The target was a 4-fold beta flower domain-containing protein from Chloroflexota, possibly just one domain of it: MRKFVIDPEKPFFIFDTRGDAHGVKLGPYLYDMRGEYIGYVRGEEYDVYTASGEWIGNLYPDGRIVRKRNYQRRPLDVNRPAPQPRIRITARVPLPPMAADLGFDKVDVLEWDDEIFQRISDLTPDLD

The starting design was a 63-residue minibinder: NEEKEELAFEIQLVKGEIDQFEFILKYYLKYGEASEKIIKKLKENIERLKKELKALEEIQAKL

Predicted starting complex, target first:
Amino acid sequence: MRKFVIDPEKPFFIFDTRGDAHGVKLGPYLYDMRGEYIGYVRGEEYDVYTASGEWIGNLYPDGRIVRKRNYQRRPLDVNRPAPQPRIRITARVPLPPMAADLGFDKVDVLEWDDEIFQRISDLTPDLD
Amino acid sequence: NEEKEELAFEIQLVKGEIDQFEFILKYYLKYGEASEKIIKKLKENIERLKKELKALEEIQAKL
């Protein structure tokens, strides 16, 4: 994935390939379209984690969460932030950003598994 | 007062969406990763969002 920088002071919407909005990034935190805290984003490659600290992919410039088709699950992040309080989000639905095609070796995580933020993780932290 | 706060947050979200779409457009143009059809539709959506923002700001000015 090519380098890019998202302005942390601005909302950044999370989309799937169909253009459906799944949530919004405010600072490092992800919220669903109802305003519930669902996960967070960390690092220069915008690694995406669920609220429990499970890595699920990388944020793309078009707002999709993308990972390799052959990815390996990672141990839970030991530095996950505290759960964030619910926020109020308007009922407004953002316009679709018109996503470009992904390569054969990549998958759109939310197209593949639209319940991934709600799943209870069976992983354990890597304390070492 | 609550109505004013909700409108201000909605305006912030629309501004963010415009900035995000302009960011995506710049990225696609820089790296040539999107078809001309995608580029055209993205530009059209940016213009629609800018009109929506103007309408929201006019409502805000009346509160």
């Amino acid at each position: 994935m090519r380098k890019f920088v998202i302005d942390p002071e601005k909302p950044f919407f999370i989309f799937d390939t169909r253009g459906d909005a799944h949530g919004v990034k405010l600072g490092p935190y992800l919220y669903d379209m109802r305003g519930e805290y669902i996960g967070y984003v960390r690092g220069e490659e915008y690694d995406v984690y669920t609220a429990s600290g499970e890595w699920i992919g990388n944020l793309y410039p078009d707002g999709r969460i993308v990972r390799k088709r052959n990815y390996q699950r990672r141990p839970l992040d030991v530095n996950r932030p505290a759960p964030q309080p619910r926020i109020r989000i308007t009922a407004r639905v953002p316009l679709p950003p018109m996503a470009a095609d992904l390569g054969f070796d990549k998958v759109d995580v939310l197209e593949w598994d639209d319940e991934i933020f709600q799943r209870i993780s069976d992983l354990t932290p890597d304390l070492d | 007062n609550e109505e004013k706060e909700e409108l201000a947050f909605e305006i912030q979200l629309v501004k963010g969406e415009i900035d995000q779409f302009e960011f995506i457009l710049k990225y696609y143009l820089k790296y040539g990763e999107a078809s001309e059809k995608i580029i055209k539709k993205l530009k059209e959506n940016i213009e629609r969002l800018k009109k929506e923002l103007k309408a929201l700001e006019e409502i805000q000015a009346k509160l």

The site combined target strand residues, including F12, F13 and F15, with loops around R2 to P11, P61 and D62, and I87 to A100. The binder's first helix lay across the phenylalanines, while its second met the target from R92 to M98. All structures and effects below came from comparing computed models, and none was measured.

## Mutant 1: position 17

Binding-wise, substituting E to L at position 17 was predicted to improve the design. In the first helix, the glutamate had touched target F13 and P94, paired with R92 and hydrogen-bonded to the L95 backbone. Leucine kept only F13, while binder E10 took over the R92 salt bridge. A nonpolar side chain may be easier to bury beside that ring. L17 was carried forward.

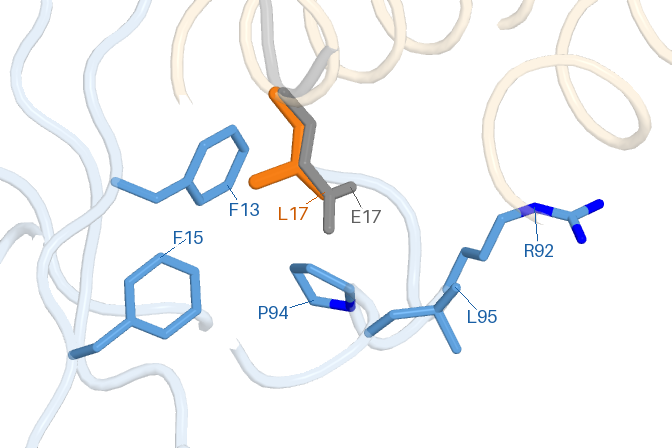
E to L at position 17 near target F13, R92 and L95, with the old side chain gray, the new one orange and target residues blue. Only one of the repeated predictions is pictured each time, with dashes for its possible hydrogen bonds; the text counts only contacts that most of the models share.

## Mutant 2: position 9

Against the running best, F to Y at position 9 was predicted to make a poorer binder. Tyrosine preserved the packing against target R88 and I89, reached T90 and hydrogen-bonded to the R88 backbone. These added contacts did not explain the decline, and F9 stayed.

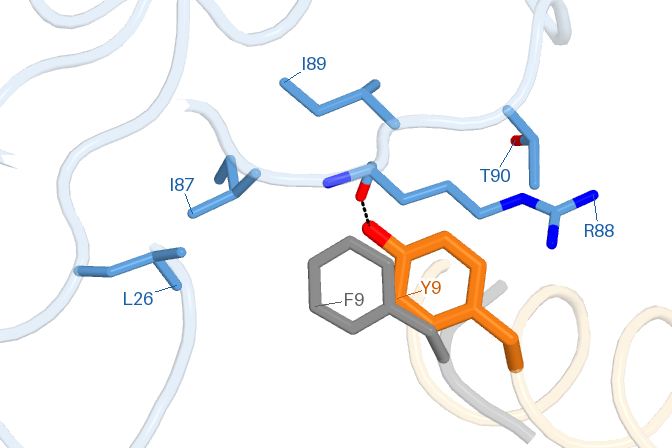
F to Y at position 9, beside target R88, I89 and T90.

## Mutant 3: position 12

In the models, Q to F at position 12 probably tightened binding. Both side chains rested on target P11, but an aromatic face may suit a proline ring better than a polar amide does. This mutant became the running best.

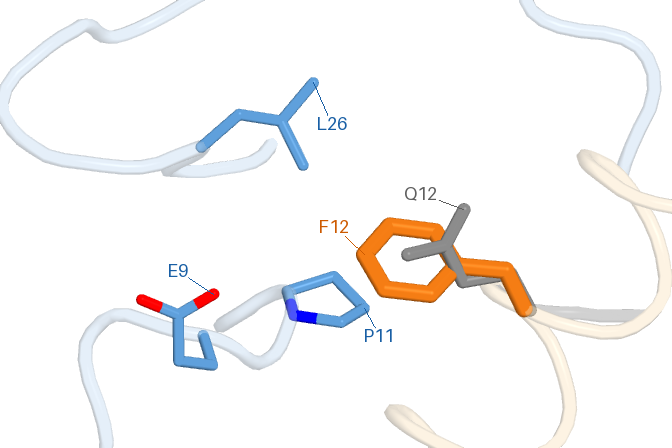
Q to F at position 12, beside target E9, P11 and L26.

## Mutant 4: positions 17, 38 and 48

After L to E at position 17, I to V at position 38 and R to K at position 48, predicted binding was on par with the running best. E17 recovered its polar contacts, and the two conservative second-helix substitutions still touched target M98 and L95. Leucine's earlier advantage may have depended on context, or its loss may have been offset here. None was kept.

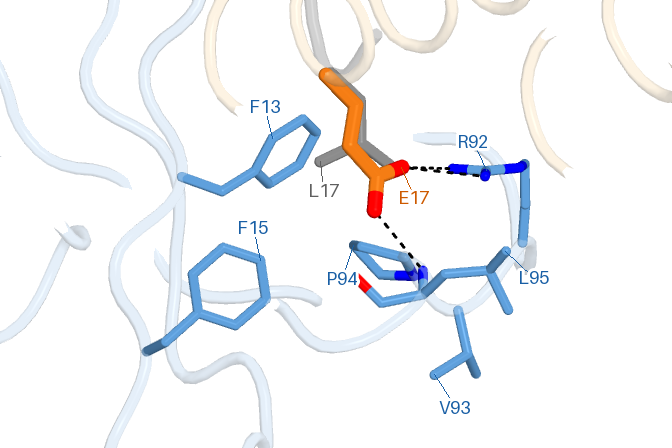
L to E at position 17, beside target F13, R92 and L95.

## Mutant 5: positions 19, 20 and 23

The combination of D to A at position 19, Q to M at position 20 and F to Y at position 23 was computed to lower affinity. Alanine gave up the salt bridge to target K10. Methionine touched more of the aromatic patch but lost glutamine's hydrogen bond to the target F13 backbone. Tyrosine traded target P61 for a bond to the V5 backbone. The lost polar pairings may have mattered, though no substitution was isolated.

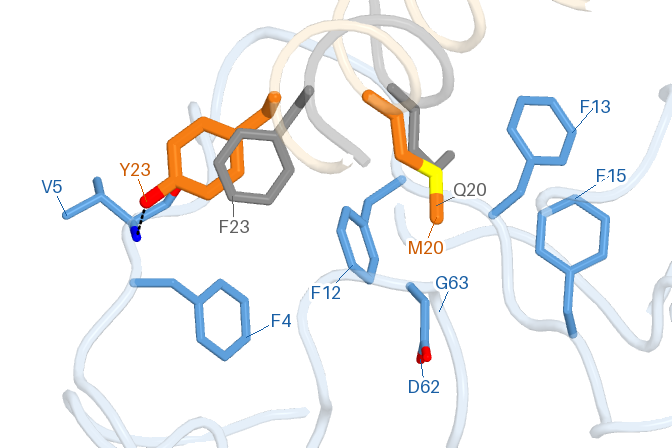
Q to M at position 20 and F to Y at position 23, beside target F4, V5, F12 and F13.

## Mutant 6: position 6

Predicted binding was essentially unchanged by E to I at position 6. Isoleucine still lay against target R88 but could not form glutamate's salt bridge, suggesting that this charge pair contributed little. The binder retained E6.

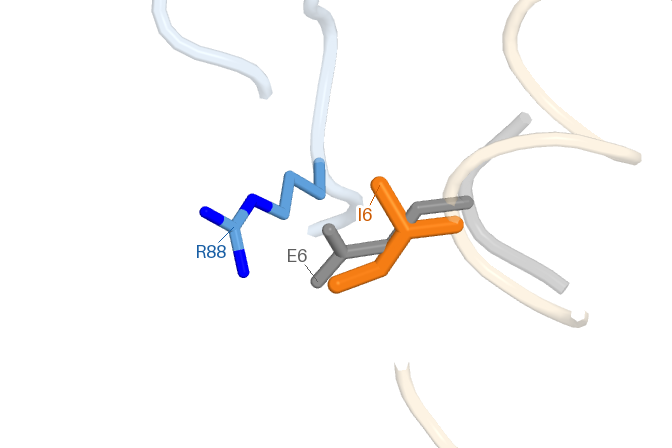
E to I at position 6, beside target R88.

## Mutant 7: positions 17, 23 and 28

Together, L to F at position 17, F to Y at position 23 and Y to F at position 28 were predicted to make a far poorer binder than the running best. F17 added contact with target V93, and Y23 again exchanged target P61 for the V5 backbone. Removing the hydroxyl at position 28 eliminated hydrogen bonds to target D62 and the A100 backbone. Either those losses or the extra bulk elsewhere could have contributed.

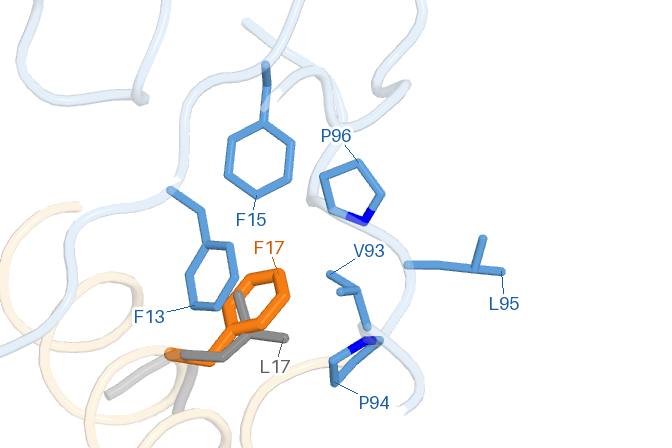
L to F at position 17, beside target F13, F15 and V93.

## Mutant 8: position 20

With Q to G at position 20, the binder was expected to hold the target much less tightly. Glutamine had packed against target F12 and F13 while bonding to the F13 backbone, whereas glycine made no lasting contact. Its flexibility may also have destabilized the helix.

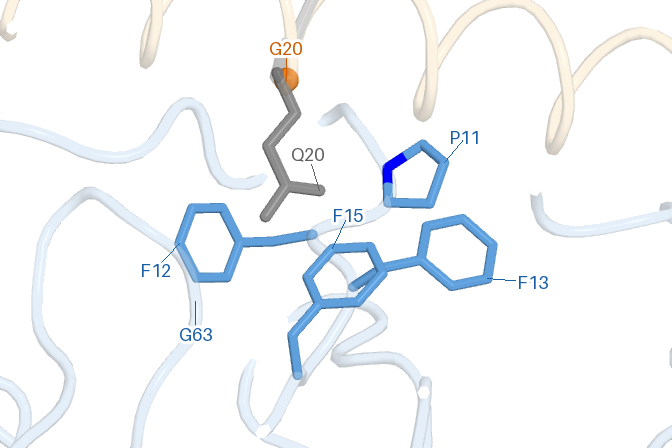
Q to G at position 20, beside target F12, F13 and F15.

## Mutant 9: position 12

Modelled binding after F to Y at position 12 roughly matched the running best. The ring stayed on target P11, and its new hydroxyl bonded to the target E9 backbone without evident benefit. The ring itself seemed to be the useful part, and the binder kept F12.

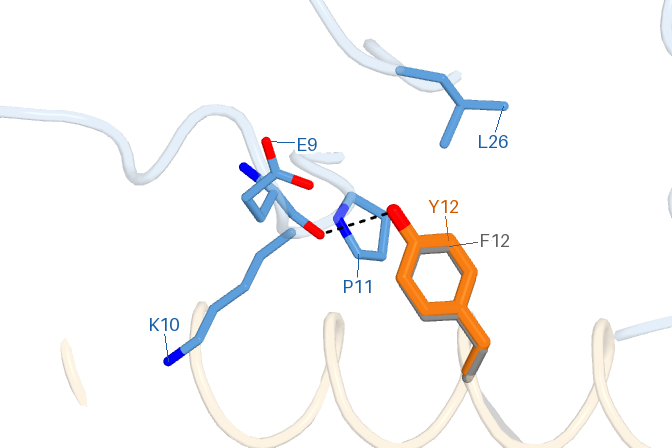
F to Y at position 12, beside target E9 and P11.

## Mutant 10: position 20

The substitution Q to I at position 20 was predicted to be strongly affinity-lowering. Isoleucine touched target F12 and F15, but its side chain could not hydrogen-bond to the F13 backbone. Even among aromatic neighbours, hydrophobic packing apparently could not replace that bond.

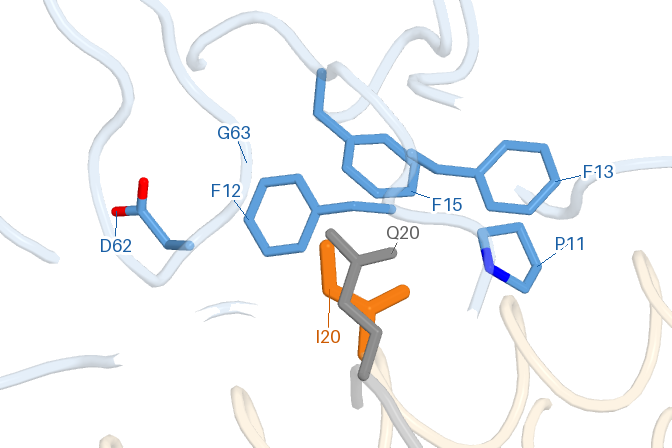
Q to I at position 20, beside target F12, F13 and F15.

## Mutant 11: positions 13, 48 and 49

With L to E at position 13, R to Y at position 48 and L to I at position 49, computed binding was impaired. Position 13 left target P11 and F13 for hydrogen bonds with T90 and A91. In the second helix, Y48 lost target L95, while I49 met target P94. Putting a charge into a nonpolar contact was one plausible cost among several.

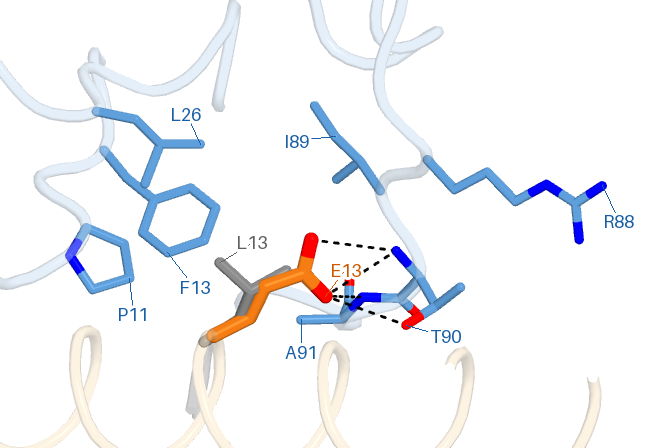
L to E at position 13, beside target P11, F13, T90 and A91.

## Mutant 12: positions 21, 26 and 30

Against the running best, F to H at position 21 with K to E at positions 26 and 30 was predicted to make a better binder. Phenylalanine had rested on target F15 and P97, whereas histidine only grazed L95 to P97. Positions 26 and 30 made no persistent contact before or after, and binder Y28 lost its hydrogen bonds.

Binder E10, L17 and F23 gained contacts with target R92, P94 and V5, respectively. A shift in fit, or more negative charge near target R2 and K3, may have helped, but the cause remained unresolved. All three substitutions were carried forward.

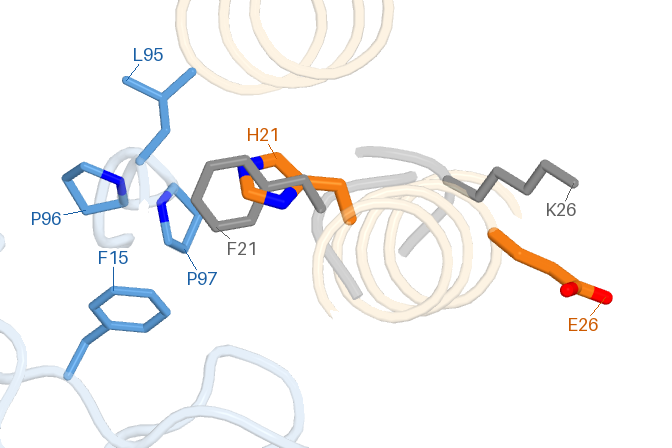
F to H at position 21 and K to E at position 26, with target F15, L95, P96 and P97.

## Mutant 13: positions 20, 28 and 48

Combining Q to R at position 20, Y to W at position 28 and R to E at position 48 was expected to loosen binding greatly. The binder could not be placed reliably, so its new contacts were unknown. Earlier results made the removal of Q20 from the target strand a reasonable suspect.

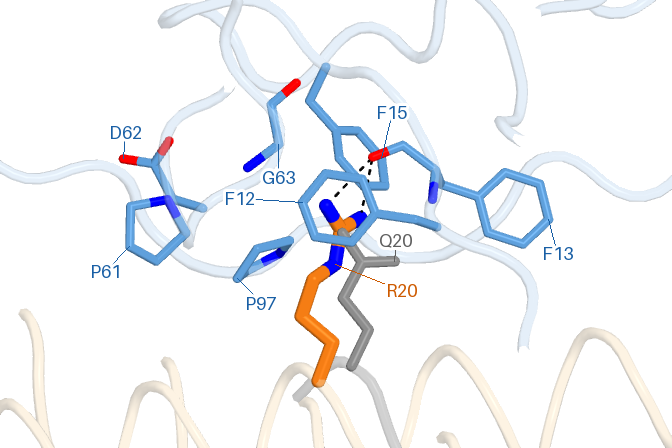
Q to R at position 20, with target F12, F13 and D62.

## Mutant 14: positions 12, 28 and 45

After F to M at position 12, Y to R at position 28 and N to T at position 45, predicted binding was far worse than that of the running best. Methionine still touched target P11, and arginine bonded to the target M98 backbone. Threonine met target P94 but lacked asparagine's L95 contact and bond to the P96 backbone. Losing that bond or the ring at position 12 may have hurt, though the effects could not be separated.

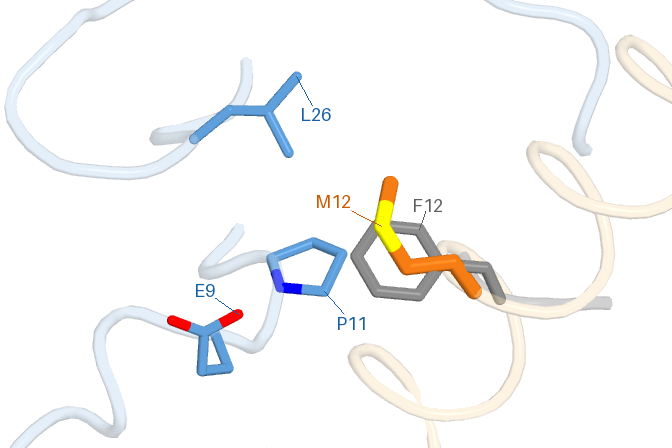
F to M at position 12, beside target E9, P11 and L26.

## Mutant 15: position 28

On its own, Y to W at position 28 was computed to preserve affinity. Tyrosine by then only brushed target D62 and A100, and tryptophan settled against Y60 and A100 without a clear gain. This pointed to the other two substitutions as the likelier trouble in mutant 13. The binder kept Y28.

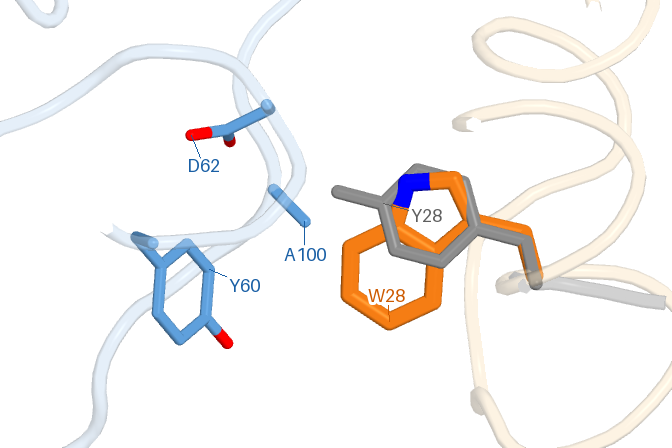
Y to W at position 28, beside target Y60, D62 and A100.

## Mutant 16: position 19

Binding-wise, the mutant with D to P at position 19 was modelled as severely impaired. The salt bridge to target K10 disappeared, and binder F23 lost target V5 and F12. Proline lacks the backbone amide hydrogen that a helix needs, so distortion probably compounded the loss of charge.

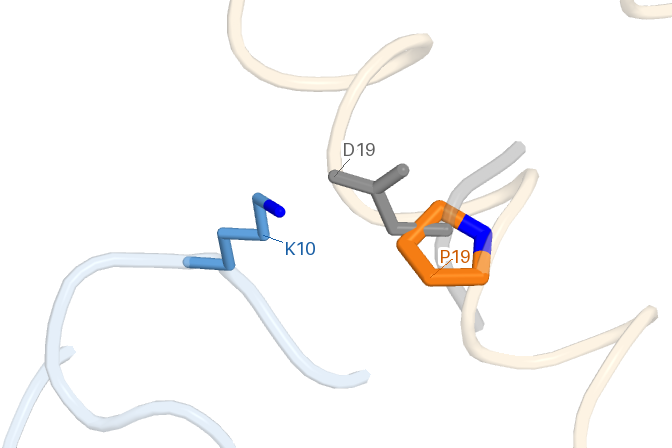
D to P at position 19, beside target K10.

## Mutant 17: position 27

Compared with the running best, Y to R at position 27 was predicted to give a weaker binder. Tyrosine had spanned target R2, F4 and P61, of which arginine retained only P61. A broad ring probably suited this surface better than a flexible positive side chain next to target R2.

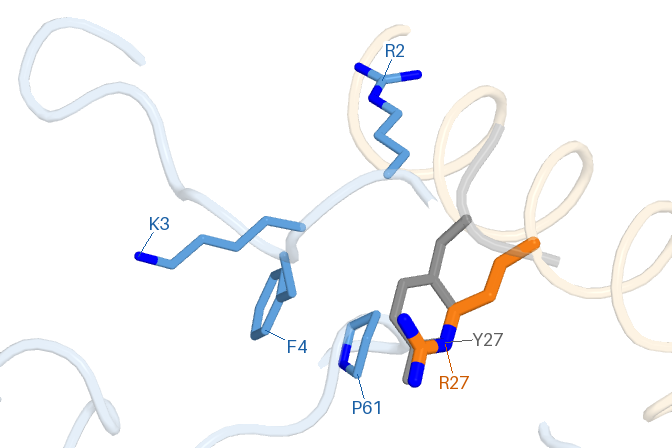
Y to R at position 27, beside target R2, F4 and P61.

## Mutant 18: position 20

According to the models, Q to L at position 20 probably left binding much weaker. No dependable arrangement of the complex emerged. Leucine is close to glutamine in size but lacks its amide, again suggesting a need for the bond to the target F13 backbone.

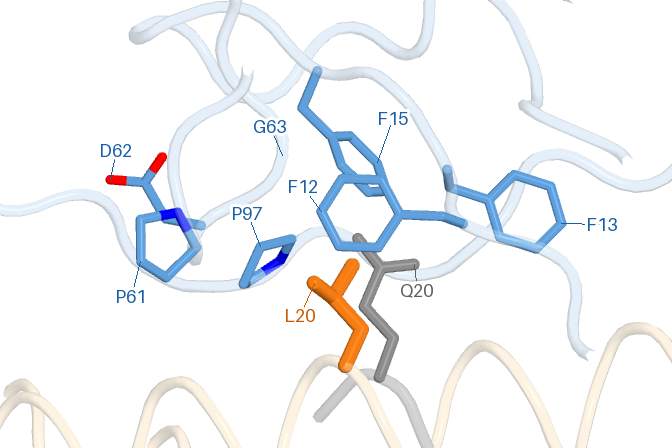
Q to L at position 20, with target F12, F13 and F15.

## Mutant 19: position 6

When E to I at position 6 was repeated in the newer background, predicted binding was level with the running best. Nonpolar contact with target R88 replaced the salt bridge, apparently an even trade, and the substitution was not kept.

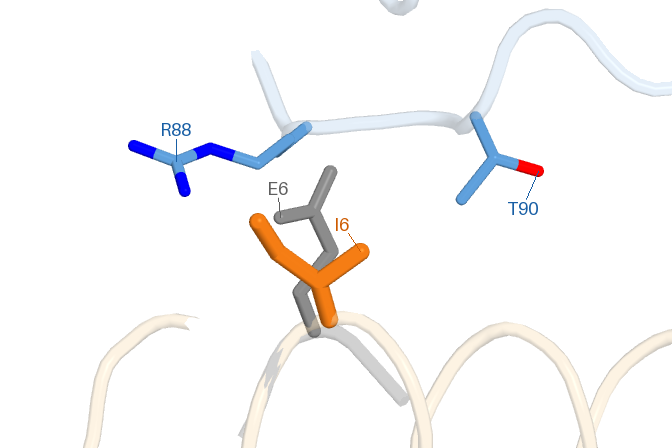
E to I at position 6, beside target R88 and T90.

## The final design

Mutant 12 was the best overall, with a confidently modelled interface and far better predicted binding than the start. It carried Q to F at position 12, E to L at position 17, F to H at position 21, and K to E at positions 26 and 30.

Its sequence was: NEEKEELAFEIFLVKGLIDQHEFILEYYLEYGEASEKIIKKLKENIERLKKELKALEEIQAKL

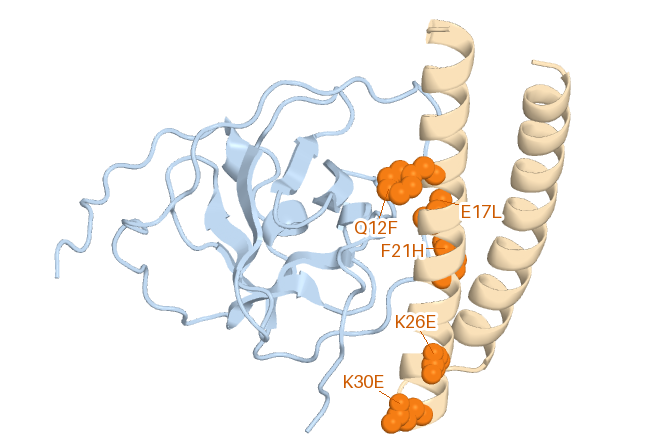
The final complex, with the target pale blue, the binder pale orange and side chains that differ from the start as orange spheres.

The predictions favored an unbroken first helix presenting glutamine at position 20 to the target F13 backbone, surrounded by nonpolar packing. They preferred an aromatic ring at position 12 on target P11, phenylalanine over tyrosine at 9, tyrosine over arginine at 27 and, less consistently, leucine at 17. Support for keeping binder L13, F23 and N45 came only from combined substitutions, and H21, E26 and E30 were favored only as a group.

Positions 6 and 28 tolerated isoleucine and tryptophan, respectively, and extra contacts alone did not assure a predicted gain. The changes to avoid most were replacing Q20 and putting proline at position 19, where aspartate paired with target K10.